A phenylalanine held in a loop, with an aspartate on one side and a proline on the other, is the landmark of this site. It belongs to the target, a DUF6265 domain-containing protein from Sphingomonadales, and the binder is a small helical protein of 92 residues. The structures and binding outcomes described here all come from a structure prediction model; none has been measured in a laboratory.

Target sequence: MRRFLVAAAALASAPAAAADFAWMSGCWQQTREDRWTEECWTVPRAGQLMGSGRSGDASGVRSFEFMRIAPGEDGVPVFWGAPGGSPAVPFRQVSTGAREVVFENPVHDFPTRVRYWRDGETLNAEISGREGTKSMSWRFVRM
Starting binder sequence: MSGLTERQRRFVERFVRRFRAAVDANDKAALRRLERELQAFADSGEASLAFYEALWDALFEIHKAQGGPPMSASKVVGLFVRLRREYEESQQ

The landmark is target F110, between D109 and P111. Around it lie target strands carrying R32, R35, R62, S63 and M136, and a loop carrying K134 and S135. In the modelled starting complex, the binder's helix 3 brings W56, D57, F60, H63 and K64 to the K134–M136 stretch, with F60 also reaching F110. Helix 4 lays V77 and V81 against F110 and pairs R82 and R85 with the acidic D109. The loop between these helices, from G68 to A73, runs along the strands, and the start of the site near helix 1 is held by backbone hydrogen bonds from binder V23 and D24 to target R62.

What does V23A/G78Q do to the starting design, trimming a side chain in helix 1 and adding one in helix 4? The pair ranks far better, and this candidate becomes the current lead. A23 keeps the hydrogen bond to target R62, as it can, because the binder's backbone makes it. At position 78, glycine barely reaches D109 and F110, while the glutamine side chain packs on F110 and hydrogen-bonds to its backbone. Nearby, binder Q66 trades a backbone hydrogen bond to R35 for a hydrogen bond to R62. The new polar side chain at 78 is a likely contributor, but the two substitutions arrive together and their shares cannot be separated.

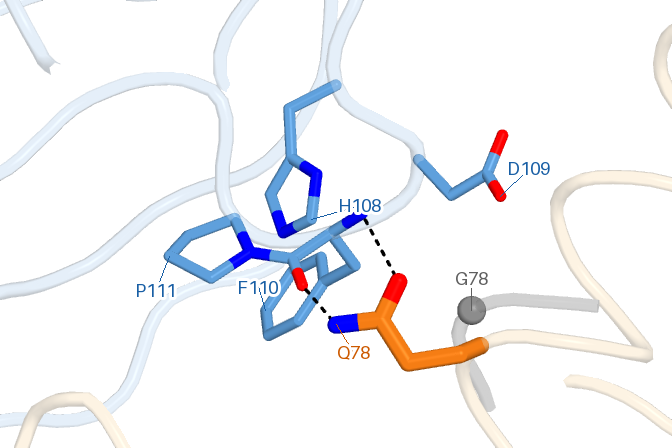
Close-up of G78Q, with the old side chain gray, the new one orange and target residues H108, D109, F110 and P111 blue. In every panel, a dashed line is a polar contact in that particular model; the text goes by what most predictions agree on, which may be fewer bonds.

Binder Q66, at the end of helix 3, hydrogen-bonds to target R62 in the current lead. Two arginines, R35 and R62, are in reach, so what does the acidic Q66E do? It is predicted to weaken binding, and the current lead stays. The contacts alone would suggest otherwise: E66 forms salt bridges with both R35 and R62, V81 packs on F110, and R85 packs on R130. Opposite charges attract, yet a charged side chain also pays a cost for giving up water, which may offset the gain here. The contacts do not settle it.

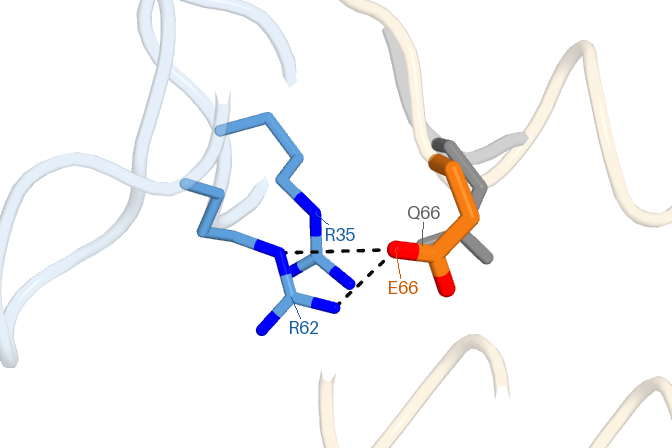
Close-up of Q66E, with target residues R35 and R62.

V81 sits in helix 4, packed on target D109. How does V81R fare, with a long, positively charged side chain facing an acidic residue? It ranks worse than the current lead, which is retained. R81 does form a salt bridge with D109 and a hydrogen bond to the backbone of F110. In exchange, Q78 loses its own hydrogen bond to the F110 backbone, R82 no longer packs on D109, and W56 moves from K134 to F110. One inference is that the arginine largely competes for partners that neighboring binder residues already serve.

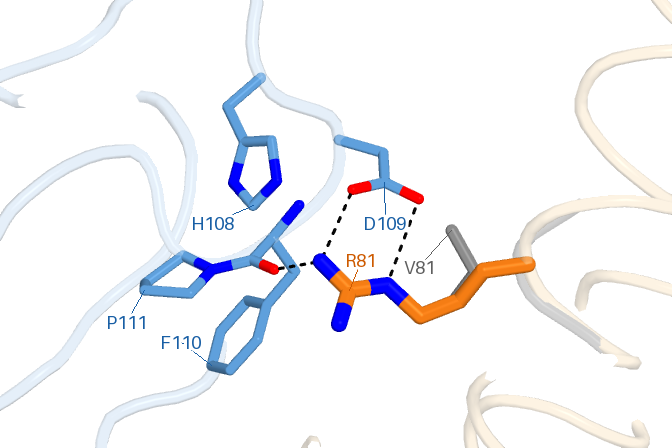
Close-up of V81R, the old binder laid onto the new pose, with target residues H108, D109, F110 and P111.

Next, three substitutions at once: A65S/Q66L/Q78N, two at the end of helix 3 and one in helix 4. Do they help? The candidate is computed to be unfavorable, and the current lead does not change. S65 makes no steady contact with the target, where A65 barely reached R35. L66 loses the hydrogen bond to R62, which a greasy side chain cannot make. N78 loses both the packing on F110 and the hydrogen bond to its backbone, perhaps because asparagine is one carbon shorter than glutamine. Backbone contact from G67 to T37 also disappears, although W56 gains packing on F110. Which of the three does the harm is not resolved.

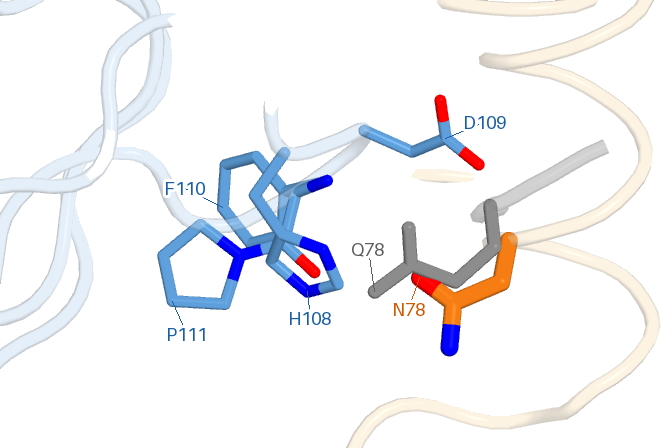
Close-up of Q78N, with target residues H108, D109, F110 and P111.

Consider K64R/M71A/R85Q, which touches helix 3, the connecting loop and helix 4. In the current lead, K64 packs on target M136; M71 packs on E65, F79, G81, F91 and P111 and hydrogen-bonds to E65 through its backbone; R85 forms a salt bridge with D109. What follows from changing all three? The candidate ranks far worse, and the current lead holds. The model no longer places the binder with confidence, so new contacts cannot be read. Losing methionine's bulk and arginine's charge would both be expected to hurt, but the combination does not say which matters most.

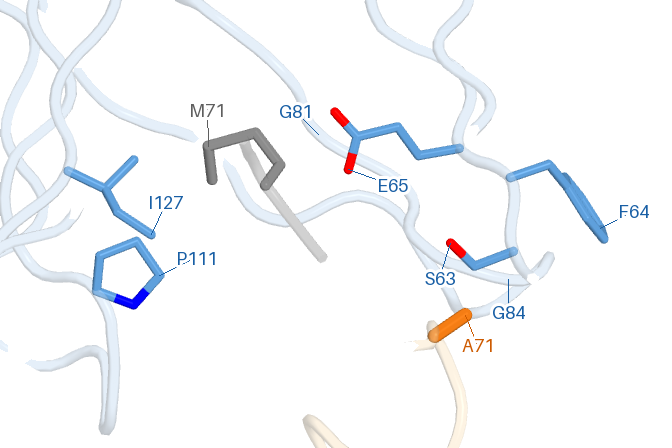
Close-up of M71A, the variant laid onto the earlier design's pose, with target residues S63, F64, E65, G81, G84, P111 and I127.

What if R85 alone is changed, as R85I? This single substitution is predicted to weaken binding greatly, leaving the current lead in place. R85, in helix 4, forms a salt bridge with target D109 while sitting near the like-charged R130. Isoleucine removes that repulsion, but it also removes the only charge that can pair with D109 from this position. The predicted pose becomes unreliable, which fits the idea that the attraction to D109 outweighs the discomfort near R130.

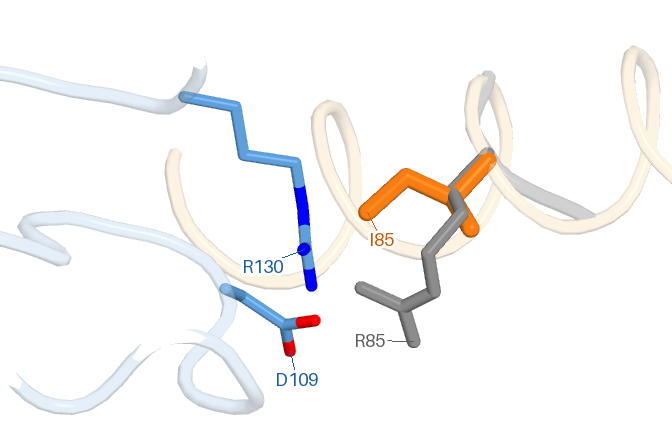
Close-up of R85I, the variant laid onto the earlier design's pose, with target residues D109 and R130.

Loop residue M71 has a wide set of contacts in the current lead. What does M71P do, putting a compact, rigid residue there? It is computed to be favorable, and the M71P candidate becomes the current lead. The binder shifts in the model. P71 gives up the contacts around E65, F79, G81, F91 and P111 and packs on F110 instead. W56 now packs on F110 too, P69 packs on S63, and K64 exchanges its packing on M136 for a hydrogen bond to the backbone of S135. The hydrogen bonds from Q66 to R62 and from G67's backbone to T37 are lost. Proline's stiffness may steady the loop, but that is a guess; the rearrangement is broad.

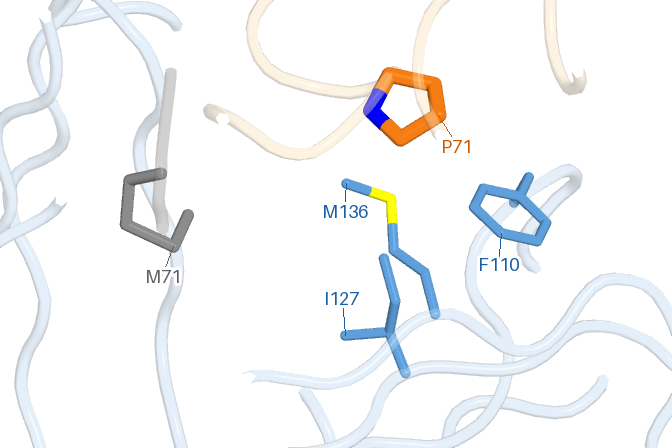
Close-up of M71P, the old binder laid onto the new pose, with target residues F110, I127 and M136.

In helix 3, W56 now packs on target F110. Is W56L, still greasy but smaller and not aromatic, a fair replacement? It ranks far worse, so the current lead stays. The model has no dependable placement for this binder, and L56 cannot be credited with any contact. Leucine keeps the hydrophobic character but loses the broad aromatic surface, which suggests that size or aromaticity, not greasiness alone, is what F110 needs from this position.

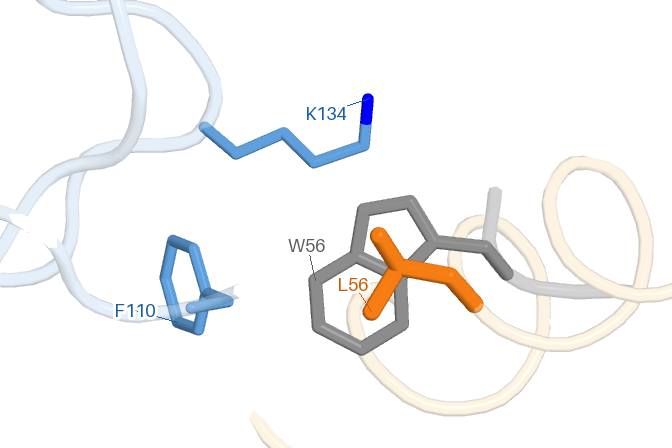
Close-up of W56L, with target residues F110 and K134.

How much does the side chain of K64, also in helix 3, contribute? K64A tests it by cutting the side chain back. The substitution is predicted to weaken binding by a large margin, and the current lead is kept. K64 hydrogen-bonds to the backbone of target S135; A64 only grazes R32 and M136. Alanine has no polar group in its side chain to replace that bond, a plain explanation for the drop.

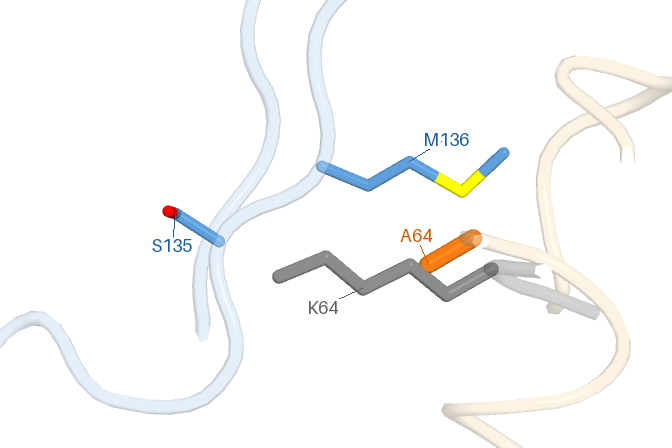
Close-up of K64A, with target residues S135 and M136.

R84 lies in helix 4 beside the important D109 but barely reaches it. What does R84Y change? Essentially nothing: it ranks level with the current lead, which is not replaced. Y84 makes no steady contact with the target. Elsewhere V81 packs on F110 and E88 forms a salt bridge with R130, while F60 stops packing on F110. A position at the margin of the interface would be expected to tolerate such a swap.

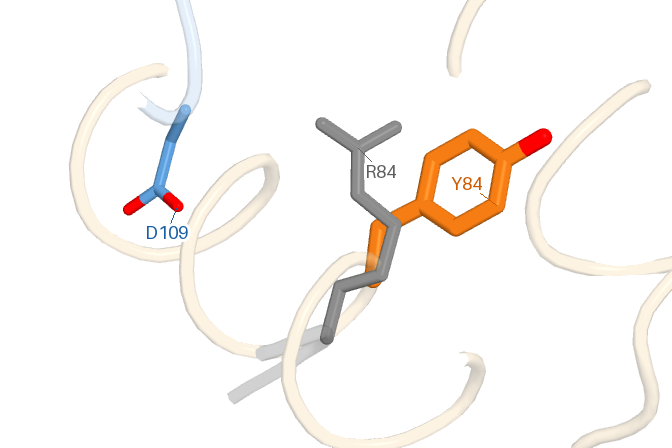
Close-up of R84Y, with target residue D109.

F60 sits one turn along helix 3 from W56 and packs on target F110, K134 and M136. Can a flexible side chain do the same work, as in F60M? The candidate ranks far worse, and the current lead remains. No trustworthy pose results, so the old contacts have no visible replacement. Methionine is hydrophobic and fairly long, so the likely loss is the flat, rigid aromatic ring.

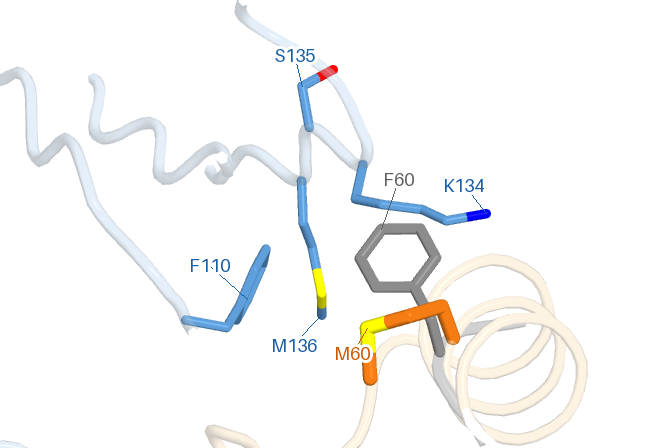
Close-up of F60M, the variant laid onto the earlier design's pose, with target residues F110, K134, S135 and M136.

And F60M/R85G, which combines that substitution with the removal of the helix 4 side chain that packs on D109 and forms a salt bridge with it? This pair is computed to be highly unfavorable, and the current lead stands. The binder again lacks a confident placement. Since F60M alone already ranks far worse, the pair cannot reveal how much R85G adds, although glycine plainly has no charge to offer D109.

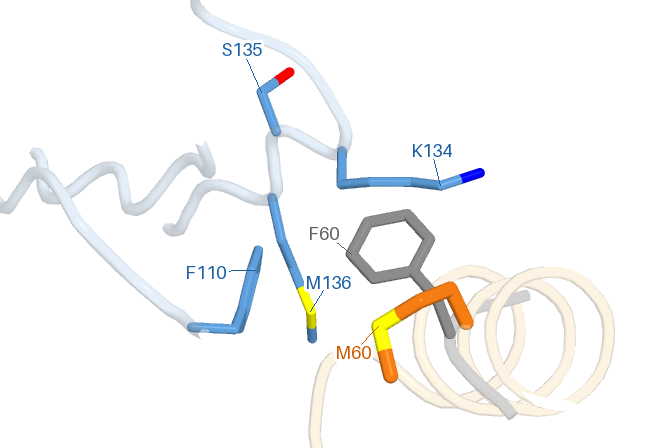
Close-up of F60M in the F60M/R85G candidate, the variant laid onto the earlier design's pose, with target residues F110, K134, S135 and M136.

S72, in the loop, only brushes target P83, F110 and P111. Would a large aromatic there, S72F, make use of the space? It ranks far worse, and the current lead is unchanged. F72 does gain packing on P83, P111 and I127. Meanwhile F60 loses its packing on F110, and K64 loses its hydrogen bond to the S135 backbone. A bulky ring may well win its own contacts by disturbing better ones in helix 3.

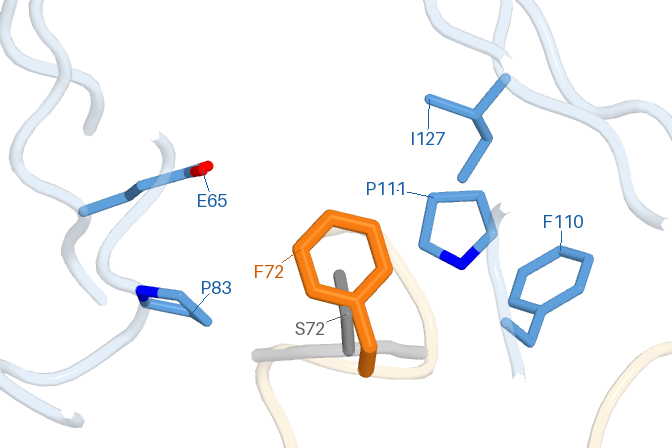
Close-up of S72F, with target residues E65, P83, F110, P111 and I127.

What of W56D/P70Y, one substitution in helix 3 and one in the loop? Together they are predicted to weaken binding severely, and the current lead carries on. W56 packs on F110 and P70 packs on W138 beforehand; afterward the pose is too uncertain to show what replaces either contact. A small acidic side chain is a poor match for aromatic F110, and W56L has already proved costly by prediction. The effect of P70Y stays hidden.

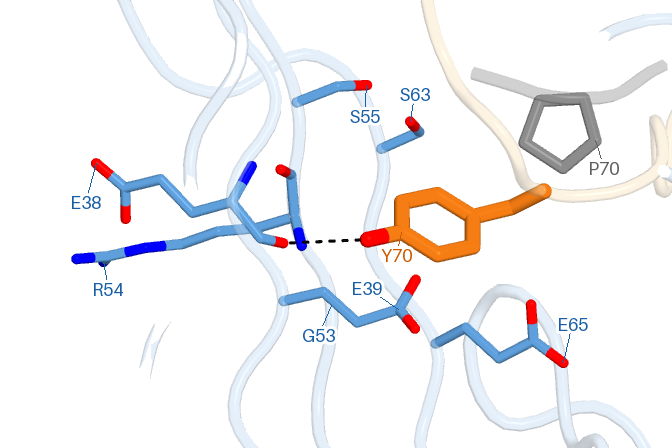
Close-up of P70Y, with target residues E38, E39, G53, R54, S55, S63 and E65.

P69, in the same loop, packs on target S55 and S63. What does P69A do when it shaves this residue down? It ranks better, and the P69A candidate is now the current lead. On contacts alone this is unexpected, since A69 only skims S55, S63, M136 and W138. Perhaps the smaller residue lets the loop settle more easily, but no contact demonstrates it.

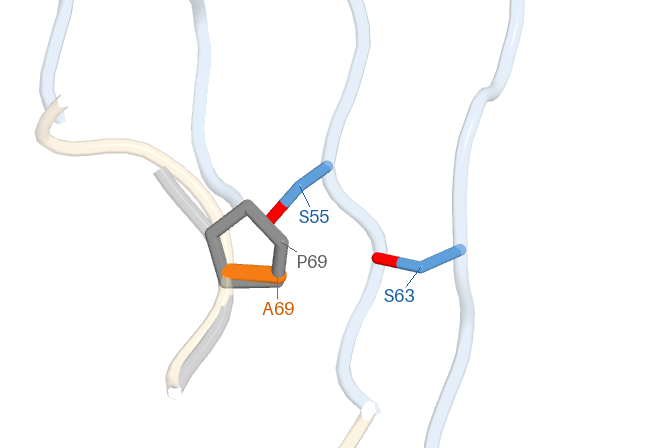
Close-up of P69A, with target residues S55 and S63.

Does H63F/Q66E/F80L, with two substitutions in helix 3 and one in helix 4, improve on that? It is predicted to strengthen binding, and it becomes the current lead. F63 barely reaches M136, just as H63 did, and position 80 has no steady target contact before or after. E66 forms a salt bridge with R35, where Q66 only grazed R32 and R35. W56 gains packing on K134 and P71 on M136, while F60 loses F110. Q66E alone ranked worse in an earlier lead, before the loop changed and the pose shifted, so its value may depend on context; the three contributions remain unseparated.

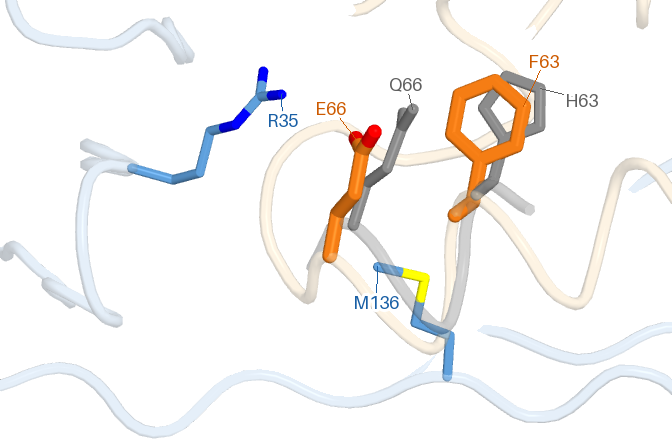
Close-up of Q66E and H63F, with target residues R35 and M136.

The best design overall is therefore the one carrying V23A, G78Q, M71P, P69A, H63F, Q66E and F80L. It ranks far better than the starting design, with a confident predicted interface.

Final binder sequence: MSGLTERQRRFVERFVRRFRAAADANDKAALRRLERELQAFADSGEASLAFYEALWDALFEIFKAEGGAPPSASKVVQLLVRLRREYEESQQ

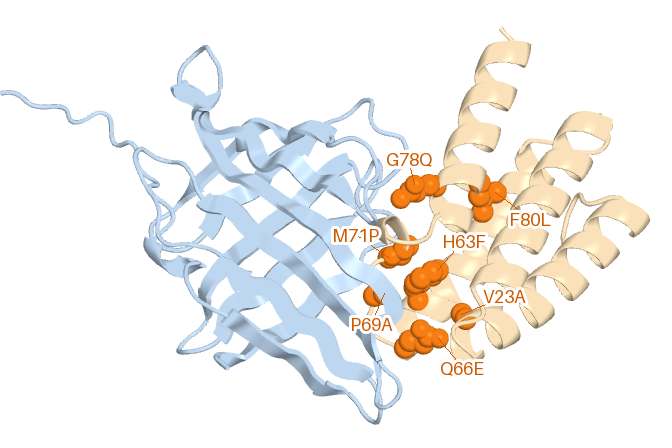
The whole final complex, with the target pale blue, the binder pale orange and the side chains that differ from the start shown as orange spheres.

What, then, does this target want from a binder? The predictions favor large aromatics at binder positions 56 and 60, facing F110 and the K134–M136 stretch: leucine at 56 and methionine at 60 each rank far worse. They favor lysine at 64, whose side chain can hydrogen-bond to the S135 backbone; alanine fails there by prediction, and arginine has been tried only alongside other changes. They favor arginine at 85 to pair with D109, since isoleucine costs a great deal.

Around these anchors the preferences are subtler. Valine at 81 ranks above arginine, even though arginine finds partners. Glutamine at 78 appears in a much improved pair, and asparagine in a worse trio, so its benefit is likely but not isolated. Glutamate at 66 can pair with R35, yet it ranks worse alone and better in later company, so it should be judged in context. In the loop, proline at 71 and alanine at 69 are each favored, while a bulky phenylalanine at 72 is best avoided. Position 84 seems free to vary, at least to tyrosine. The wider lesson is that a new contact is not automatically a gain: V81R and S72F both acquire contacts and still rank lower, while P69A gives some up and ranks higher.